The binder covered a largely nonpolar patch on an SRPBCC family protein from Actinomycetes. Leucine and valine side chains from a short helix and its preceding loop formed one side of this surface, prolines and glycines lay across it, and a strand offered backbone groups for hydrogen bonding. All structures described here were computed, and every effect on binding is a prediction drawn from them rather than a measurement.

The target sequence was: MNTQEATRFVDAPPSRVRRALLTPRALPDWNPAFHTVEGPAHAATGVEYPMTVRGGLSGHWRYTAIDDRSIHTAWQVPGFRETGVWRLEPHGSGTVVTHAFGHHGPLALVLSKAYRGVGELRLDRLARRVTRPAP

The starting design, a 94-residue minibinder, was: PTIADIKEFLRRANKLKKRAQKGEFTKEDAAKLNALIKQLKKAMGGQFPKAIENWFKRNMRRIAKGEMSSHQITQLVKLVMFLFRLVLDEMLAN

Co-folded model of the target and the binder:
Amino acid sequence: MNTQEATRFVDAPPSRVRRALLTPRALPDWNPAFHTVEGPAHAATGVEYPMTVRGGLSGHWRYTAIDDRSIHTAWQVPGFRETGVWRLEPHGSGTVVTHAFGHHGPLALVLSKAYRGVGELRLDRLARRVTRPAP
Amino acid sequence: PTIADIKEFLRRANKLKKRAQKGEFTKEDAAKLNALIKQLKKAMGGQFPKAIENWFKRNMRRIAKGEMSSHQITQLVKLVMFLFRLVLDEMLAN
């Protein structure tokens, strides 16, 4: 089992950060793990969202808990599962976001090098998405 | 195995992927996939854990029992190709 944790200040209110995390079909726009995510537009526990990852493997995305300040997630493809959490702490007019995740399954060790720095990358991409000006 | 060998294994795996995508995957194709998995084990050496080997064996048994769809077989072949690409990338970095 391999785990990572990263933390970043995001210059957006917690509600805006939370909304981005709870928009499953938009995950591919900022989270580099995903090529597509399909299914209902609204985030809900107990729903499996069909998805593909980069490289074309298919699996499902899920929300395993949805709270005001934390979002728990899981997804899998053959031989590889991720569990994760996003924690949102108000800080001034912005949010301190902590993202922690772990990898499981027979491929977790083999892929550990490929996942170095991914927590920071995900946070950077999320921050850009929620703070960028609208076109 | 050489860089040329890995590239040839990728070519063979890609042909199996296309057959699986078309729903044309046969018992002969399964034997070819199993041979590629053995070559992958050899190429990865100590970086091919027993857990991965056992997982592939379970999936090959599922194919033989007709318990995997064309999509699931395609996914397995794509995984084999991904791992060969990891080997190739490591060899090219040296």
């Amino acid at each position: 089992m391999n785990t990572q944790e990263a933390t970043r200040f995001v210059d957006a209110p917690p509600s805006r950060v939370r909304r981005a995390l709870l928009t499953p079909r938009a995950l591919p726009d900022w989270n580099p793990a995903f090529h597509t995510v399909e299914g209902p537009a609204h985030a809900a526990t107990g729903v499996e969202y069909p998805m593909t990852v980069r490289g074309g493997l298919s699996g499902h995305w899920r929300y395993t808990a949805i709270d005001d300040r934390s979002i728990h997630t899981a997804w899998q493809v053959p031989g590889f599962r991720e569990t994760g959490v996003w924690r949102l702490e108000p800080h001034g007019s912005g949010t301190v976001v902590t993202h922690a995740f772990g990898h499981h399954g027979p491929l977790a060790l083999v892929l550990s090098k490929a996942y170095r720095g991914v927590g920071e990358l995900r946070l950077d991409r999320l921050a850009r998405r929620v703070t960028r000006p609208a076109p | 195995p050489t860089i040329a060998d890995i590239k040839e294994f990728l070519r063979r795996a890609n042909k199996l992927k296309k057959r699986a995508q078309k729903g044309e995957f046969t018992k002969e194709d399964a034997a070819k996939l199993n041979a590629l998995i053995k070559q992958l084990k050899k190429a990865m050496g100590g970086q091919f854990p027993k857990a991965i080997e056992n997982w592939f064996k379970r999936n090959m048994r599922r194919i033989a029992k007709g318990e995997m769809s064309s999509h699931q077989i395609t996914q397995l072949v794509k995984l084999v190709m991904f791992l060969f690409r990891l080997v190739l990338d490591e060899m090219l970095a040296n």

At the start, binder M44, P49 and I52 gathered around target V110, while binder W55 lay against target P78, G79 and P106. The binder's fourth helix hydrogen-bonded to the strand through Q75 and K78, and met target leucines through L79, F82 and L83. Each candidate carried substitutions in the binder and was compared with the baseline, the best design up to that point. Substitutions were carried forward only when a candidate became the new baseline.

Binding was evaluated for Q47Y, which was predicted to hurt it. Binder Q47 sat in a loop and only grazed target V110. The tyrosine variant could not be placed reliably on the target, and so slight an original contact did not explain the loss.

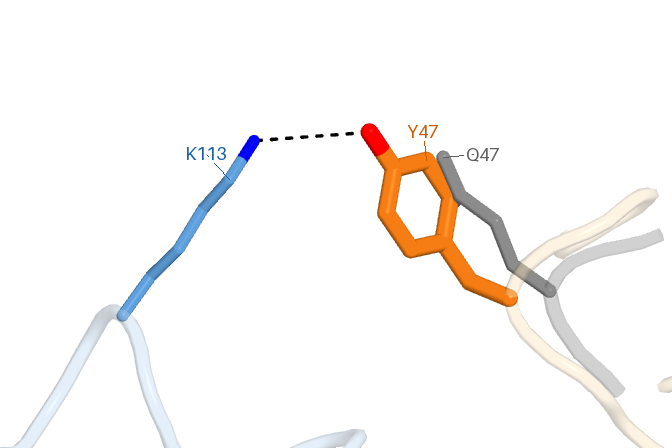
Binder substitution Q47Y is shown with target K113, with the old side chain in gray, the new one in orange and the target in blue. Only one of the repeated predictions is pictured each time, with dashes for its possible hydrogen bonds; the description keeps to bonds found in a majority of the models.

M44V was a predicted loss for binding. Methionine had reached from the binder's second helix to target V110, and with valine no dependable binding arrangement emerged. A short, branched side chain may have been unable to span that distance.

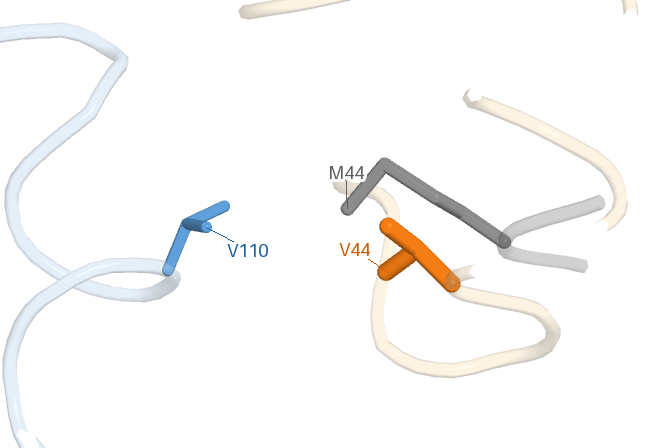
Binder substitution M44V is shown with target V110.

For L79V, computed binding to the target was higher. The leucine, in the fourth helix, had rested against target L107; valine kept that contact and added target L57, while binder I52 lost touch with L107. The smaller side chain plausibly let the helix settle closer to the strand. This candidate became the baseline.

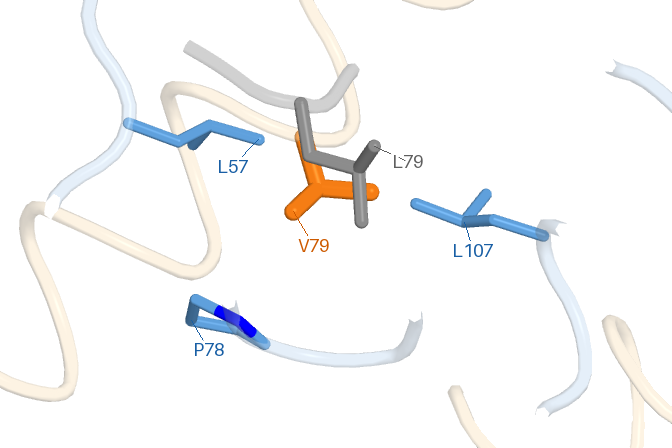
Binder substitution L79V is shown with target L57, P78 and L107.

If tested, I52V+W55K would be expected to come out far behind the baseline. In the third helix, I52 had contacted target P106 and V110, and W55 had covered target P78, G79 and P106. The variant had no reliable placement. Exchanging a broad aromatic ring for a charged chain probably suited this nonpolar surface poorly, although this candidate alone could not separate the two substitutions.

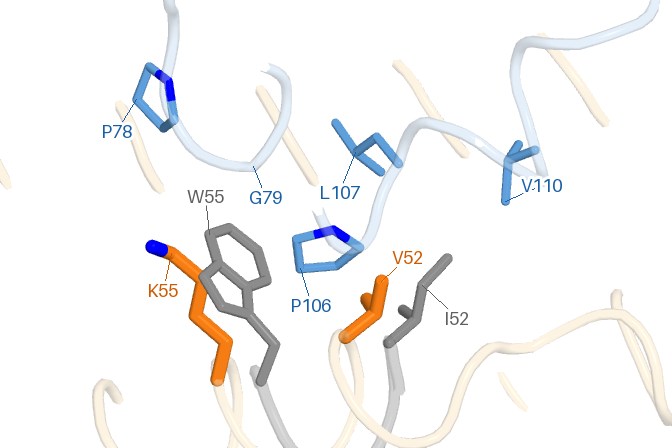
Binder substitutions I52V+W55K are shown with target P78, G79, P106, L107 and V110.

Q75H gave a far worse predicted binder. Glutamine had hydrogen-bonded to the backbone of target S58 while lying against that residue and target P78. With histidine, the position of the binder became uncertain. Histidine can also form hydrogen bonds, but its rigid ring may not have presented them at the same reach and angle.

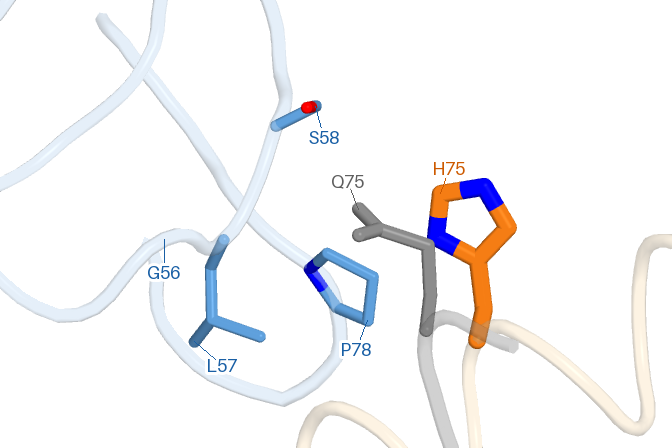
Binder substitution Q75H is shown with target G56, L57, S58 and P78.

The main point about V79A was that it weakened the modelled interaction. Valine had touched both L57 and L107 of the target, whereas alanine only skimmed L57. Together with the leucine result, this suggested a space of limited size, which valine filled and a lone methyl group left partly empty.

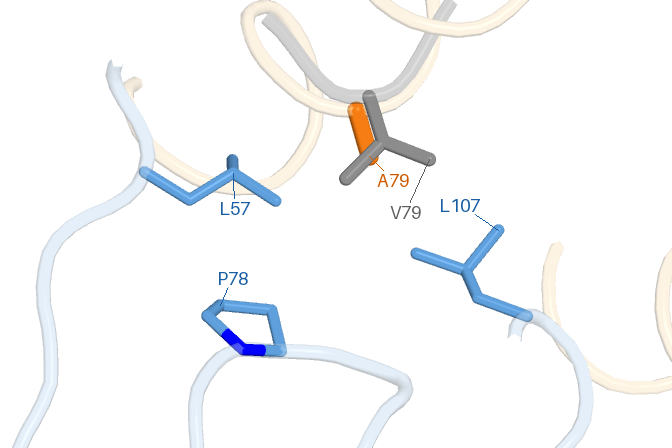
Binder substitution V79A is shown with target L57, P78 and L107.

On evaluation, A51D neither helped nor hurt predicted binding. Alanine, in the third helix, had brushed target P106 and L109. Aspartate made fuller contact with P106, and binder I52 regained target L107. The position was probably exposed enough for a charge to remain in water, and the baseline kept its alanine.

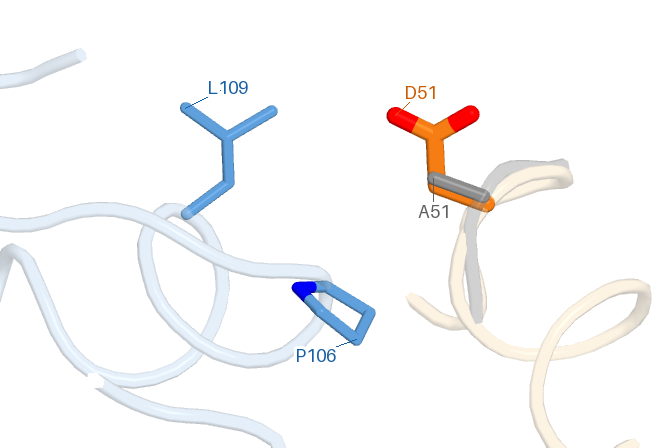
Binder substitution A51D is shown with target P106 and L109.

Q75I was a loss for computed binding. Isoleucine stayed against target P78 but could not replace the glutamine's hydrogen bond to target S58. Binder K78 also lost its bond to target G56, and binder W55 left target P78 and G79. New contacts from binder F82 to target G55 and L57, and from binder I52 to target L107, apparently did not compensate. The glutamine thus seemed to help hold its neighbours in place.

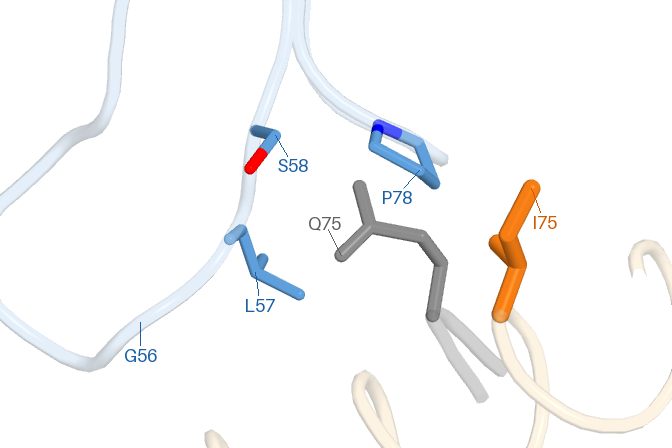
Binder substitution Q75I is shown with target G56, L57, S58 and P78.

For M44D+K78F, predicted binding was lower. Aspartate gave up the methionine's contact with target V110. Lysine had touched target L57 and bonded to the backbone of target G56, whereas phenylalanine lay along target G55, G56 and L57 without that bond. Binder Q75 traded target P78 for L57, and binder A51 and I52 gained target P106 and L107, respectively. Either the lost nonpolar contact or the lost hydrogen bond could have been responsible.

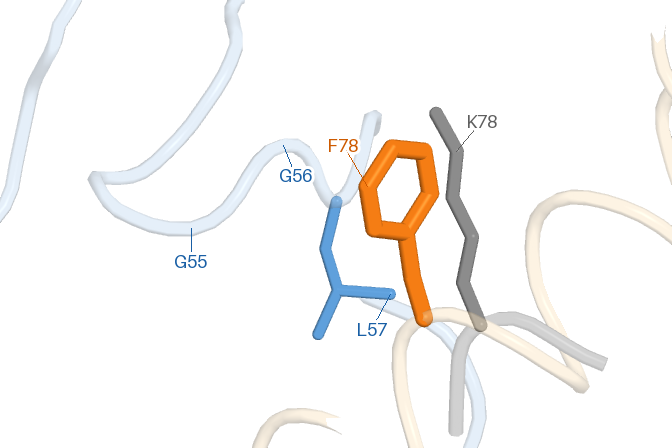
Binder substitution K78F is shown with target G55, G56 and L57.

Q47M+V79Y was expected to fall far behind the baseline if tested. Binder Q47 had been marginal to target V110, while V79 had sat against target L57 and L107, and no trustworthy complex was obtained once both were replaced. Tyrosine may have overfilled a space that favored valine over leucine, but the loop substitution could also have contributed.

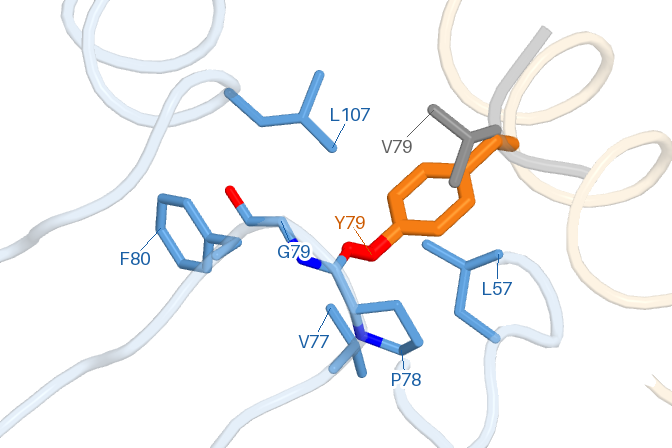
Binder substitution V79Y is shown with target L57, V77, P78, G79, F80 and L107.

What mattered about L86P was that it weakened the predicted interaction. Leucine had made only glancing contact with target V110 and L111, and proline made none that persisted, although binder I52 regained target L107. Because proline lacks the backbone amide hydrogen that a helix uses, the cost may have come from disturbing the fourth helix.

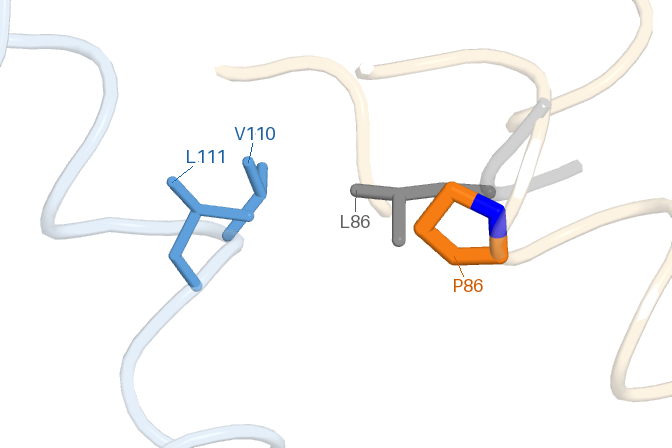
Binder substitution L86P is shown with target V110 and L111.

Binding was evaluated for N59L, which left the prediction about the same. Neither side chain at this third-helix position engaged the target consistently, though binder I52 again picked up target L107. Added nonpolar surface presumably offered little where it had no partner, and the substitution was not retained.

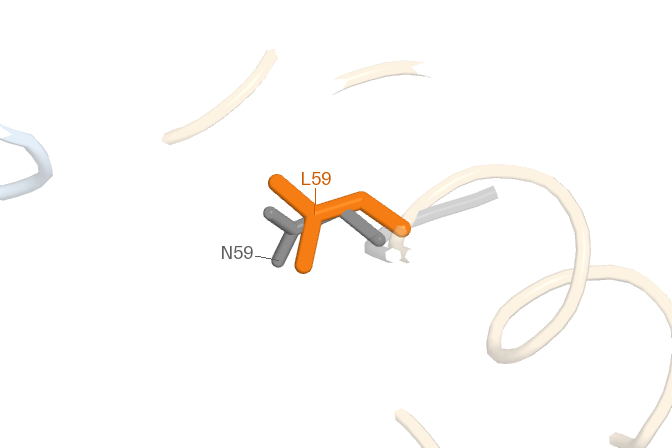
Binder substitution N59L is shown, with no target residue close enough to be drawn.

W55M was a loss for modelled binding. Methionine preserved the tryptophan's contact with target P106 but no longer reached target P78 or G79, while binder A51 gained contact with P106. The indole ring appeared to bridge two target loops in a way that a slender nonpolar chain could not.

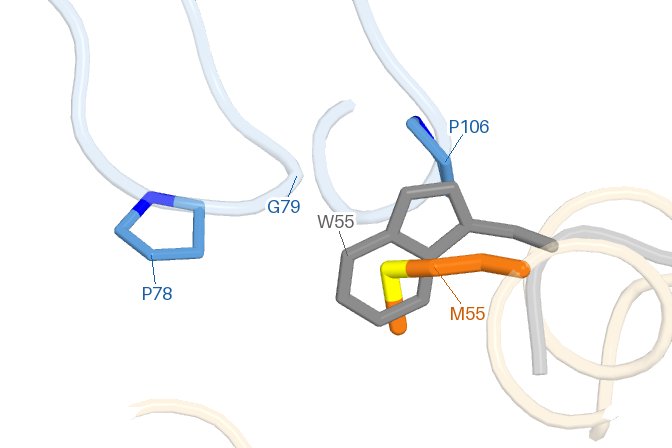
Binder substitution W55M is shown with target P78, G79 and P106.

For I52V alone, predicted binding was much higher, and this candidate became the baseline. Isoleucine had contacted target P106 and V110, whereas valine contacted P106 and L107. Removing one carbon may have eased the fit of the third helix, but the contacts did not explain the size of the gain, since target L107 had also been reached from this position in neutral and losing candidates. The result pointed to W55K as the damaging half of the earlier pair.

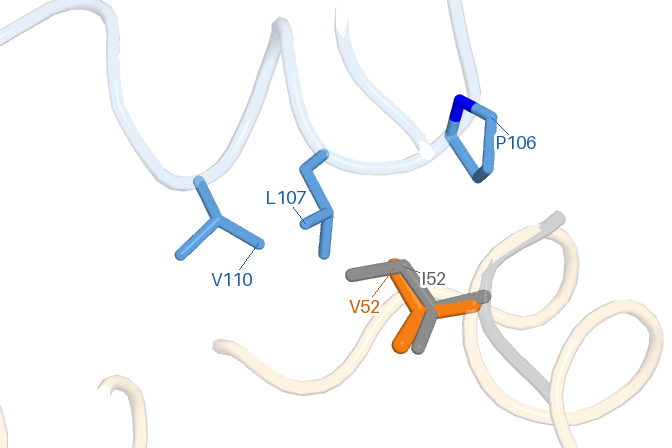
Binder substitution I52V is shown with target P106, L107 and V110.

In a test, Q75F+L83I would be expected to trail the baseline by a wide margin. Glutamine had lain against target L57, S58 and P78 and bonded to the S58 backbone, while binder L83 had met target L107. The variant's placement was unresolved. Phenylalanine's inability to make that hydrogen bond fitted the earlier losses at binder position 75, although the share due to L83I remained unknown.

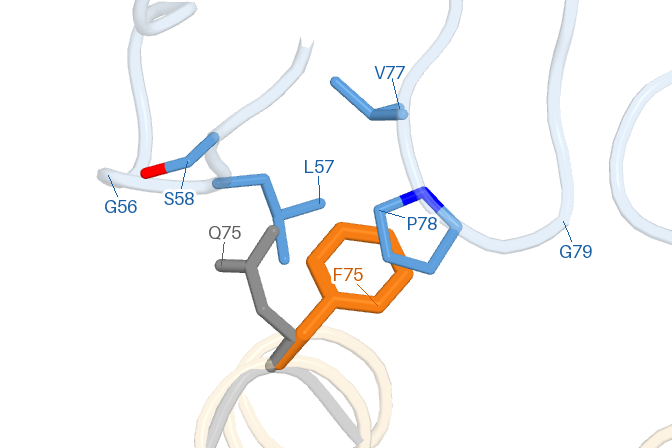
Binder substitution Q75F is shown with target G56, L57, S58, V77, P78 and G79, with the variant laid onto the earlier design's pose.

V52Q+F82I made a better predicted binder and became the baseline. Glutamine kept the valine's contact with target L107 but not with P106, and position 82 in the fourth helix switched from target L111 to L57. Around them, binder A51 gained target P106, binder W55 gained target L107, and binder L83 moved from target L107 to V110. The nonpolar contacts seemed to have rearranged into a better fit, for which neither substitution could be credited alone.

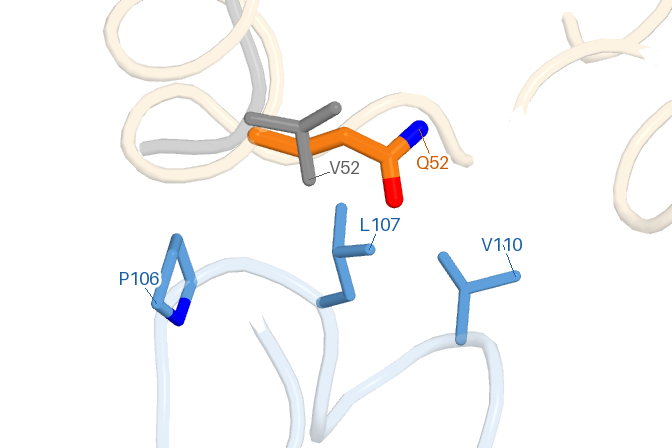
Binder substitution V52Q is shown with target P106, L107 and V110.

The key result for W55M, applied to this baseline, was that it again weakened the computed interaction. Methionine held target P106 and L107, but the tryptophan's contacts with target P78 and G79 disappeared. The same loss in two backgrounds supported the inference that the breadth of the ring mattered.

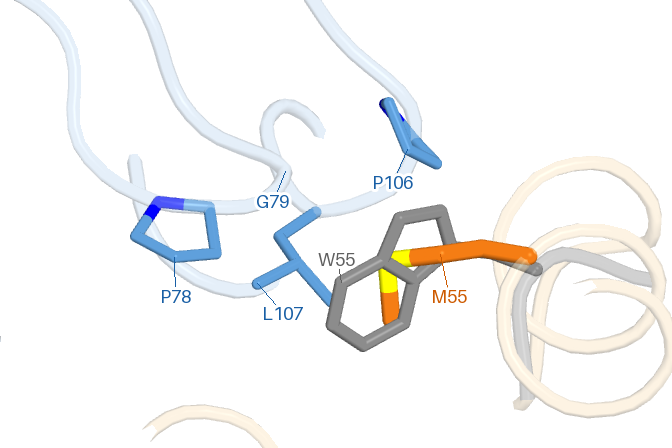
Binder substitution W55M is shown with target P78, G79, P106 and L107.

When evaluated, K78Y hurt predicted binding. Lysine had touched target L57 and hydrogen-bonded to the backbone of target G56. Tyrosine spread over target G55, G56 and L57 without that bond, and binder Q75 lost target P78. This echoed the phenylalanine variant, now with no accompanying substitution, and suggested that an aromatic ring along the strand was a poor exchange for the lysine's amino group.

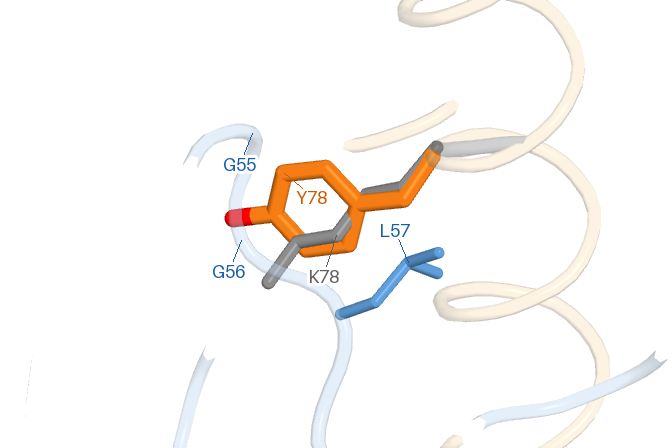
Binder substitution K78Y is shown with target G55, G56 and L57.

Q75V+E90K was a large loss for predicted binding. Valine kept none of the glutamine's hold on target L57, S58 and P78. Farther along the fourth helix, where glutamate had only grazed target K113, lysine bonded to the backbone of target A114 and R116. The binder shifted, so that its P49 met target K113 in place of L109, its Q52 bonded to the backbone of target V110, and its W55 also reached V110. Binder M44 and A51 lost target V110 and P106, respectively. The new bonds apparently did not make up for the lost anchor on the strand, though the two substitutions were not separated.

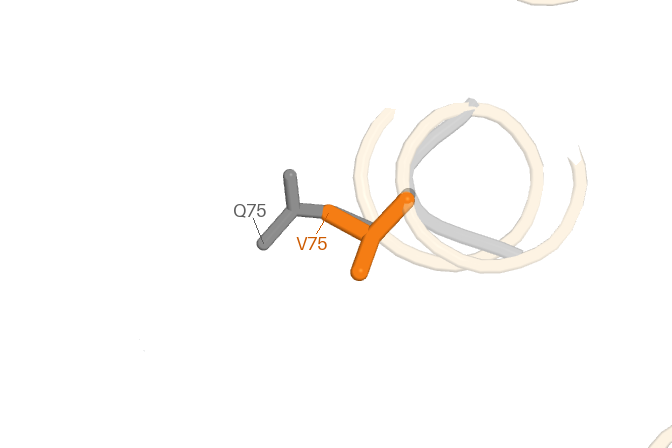
Binder substitution Q75V is shown with the old binder laid onto the new pose and no target residue close enough to be drawn.

The best design overall was the V52Q+F82I candidate, which differed from the start by I52Q+L79V+F82I. It was predicted to bind far better than the starting design, and its interface was modelled with confidence.

Its sequence was: PTIADIKEFLRRANKLKKRAQKGEFTKEDAAKLNALIKQLKKAMGGQFPKAQENWFKRNMRRIAKGEMSSHQITQLVKVVMILFRLVLDEMLAN

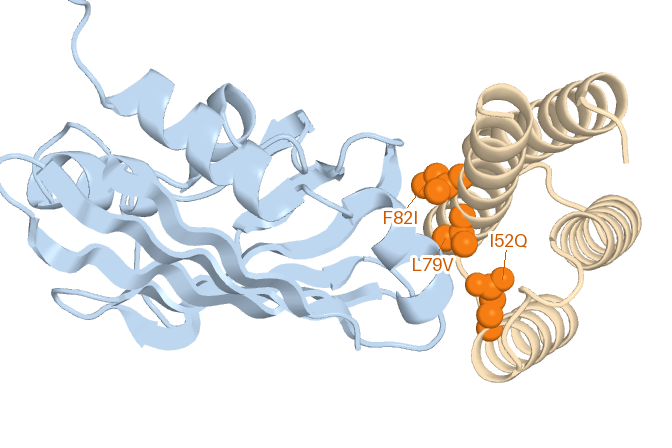
The whole final complex is shown with the target in pale blue, the binder in pale orange and the side chains that differ from the start as orange spheres.

Taken together, the predictions favored a binder that hydrogen-bonded to the target's strand and covered the adjoining nonpolar patch with side chains of closely matched size. Binder Q75 and K78 supplied the bonds, to the backbone of target S58 and G56, and every candidate that replaced either fared worse. Binder position 55 favored tryptophan, broad enough to span the target loops bearing P78 and P106, and position 44 favored methionine reaching to target V110. Near target L57 and L107, moderate size was preferred: valine surpassed both leucine and alanine at binder position 79 and surpassed isoleucine at position 52, while Q52 and I82 were supported only as a pair.

The predictions gave no reason to add a charge at binder position 51 or a leucine at position 59. They argued against tyrosine at loop position 47, proline within the fourth helix, a slender or charged replacement for W55 and probably a bulky ring at position 79. Most consistently, they argued against trading the hydrogen bonds to the strand for additional nonpolar surface.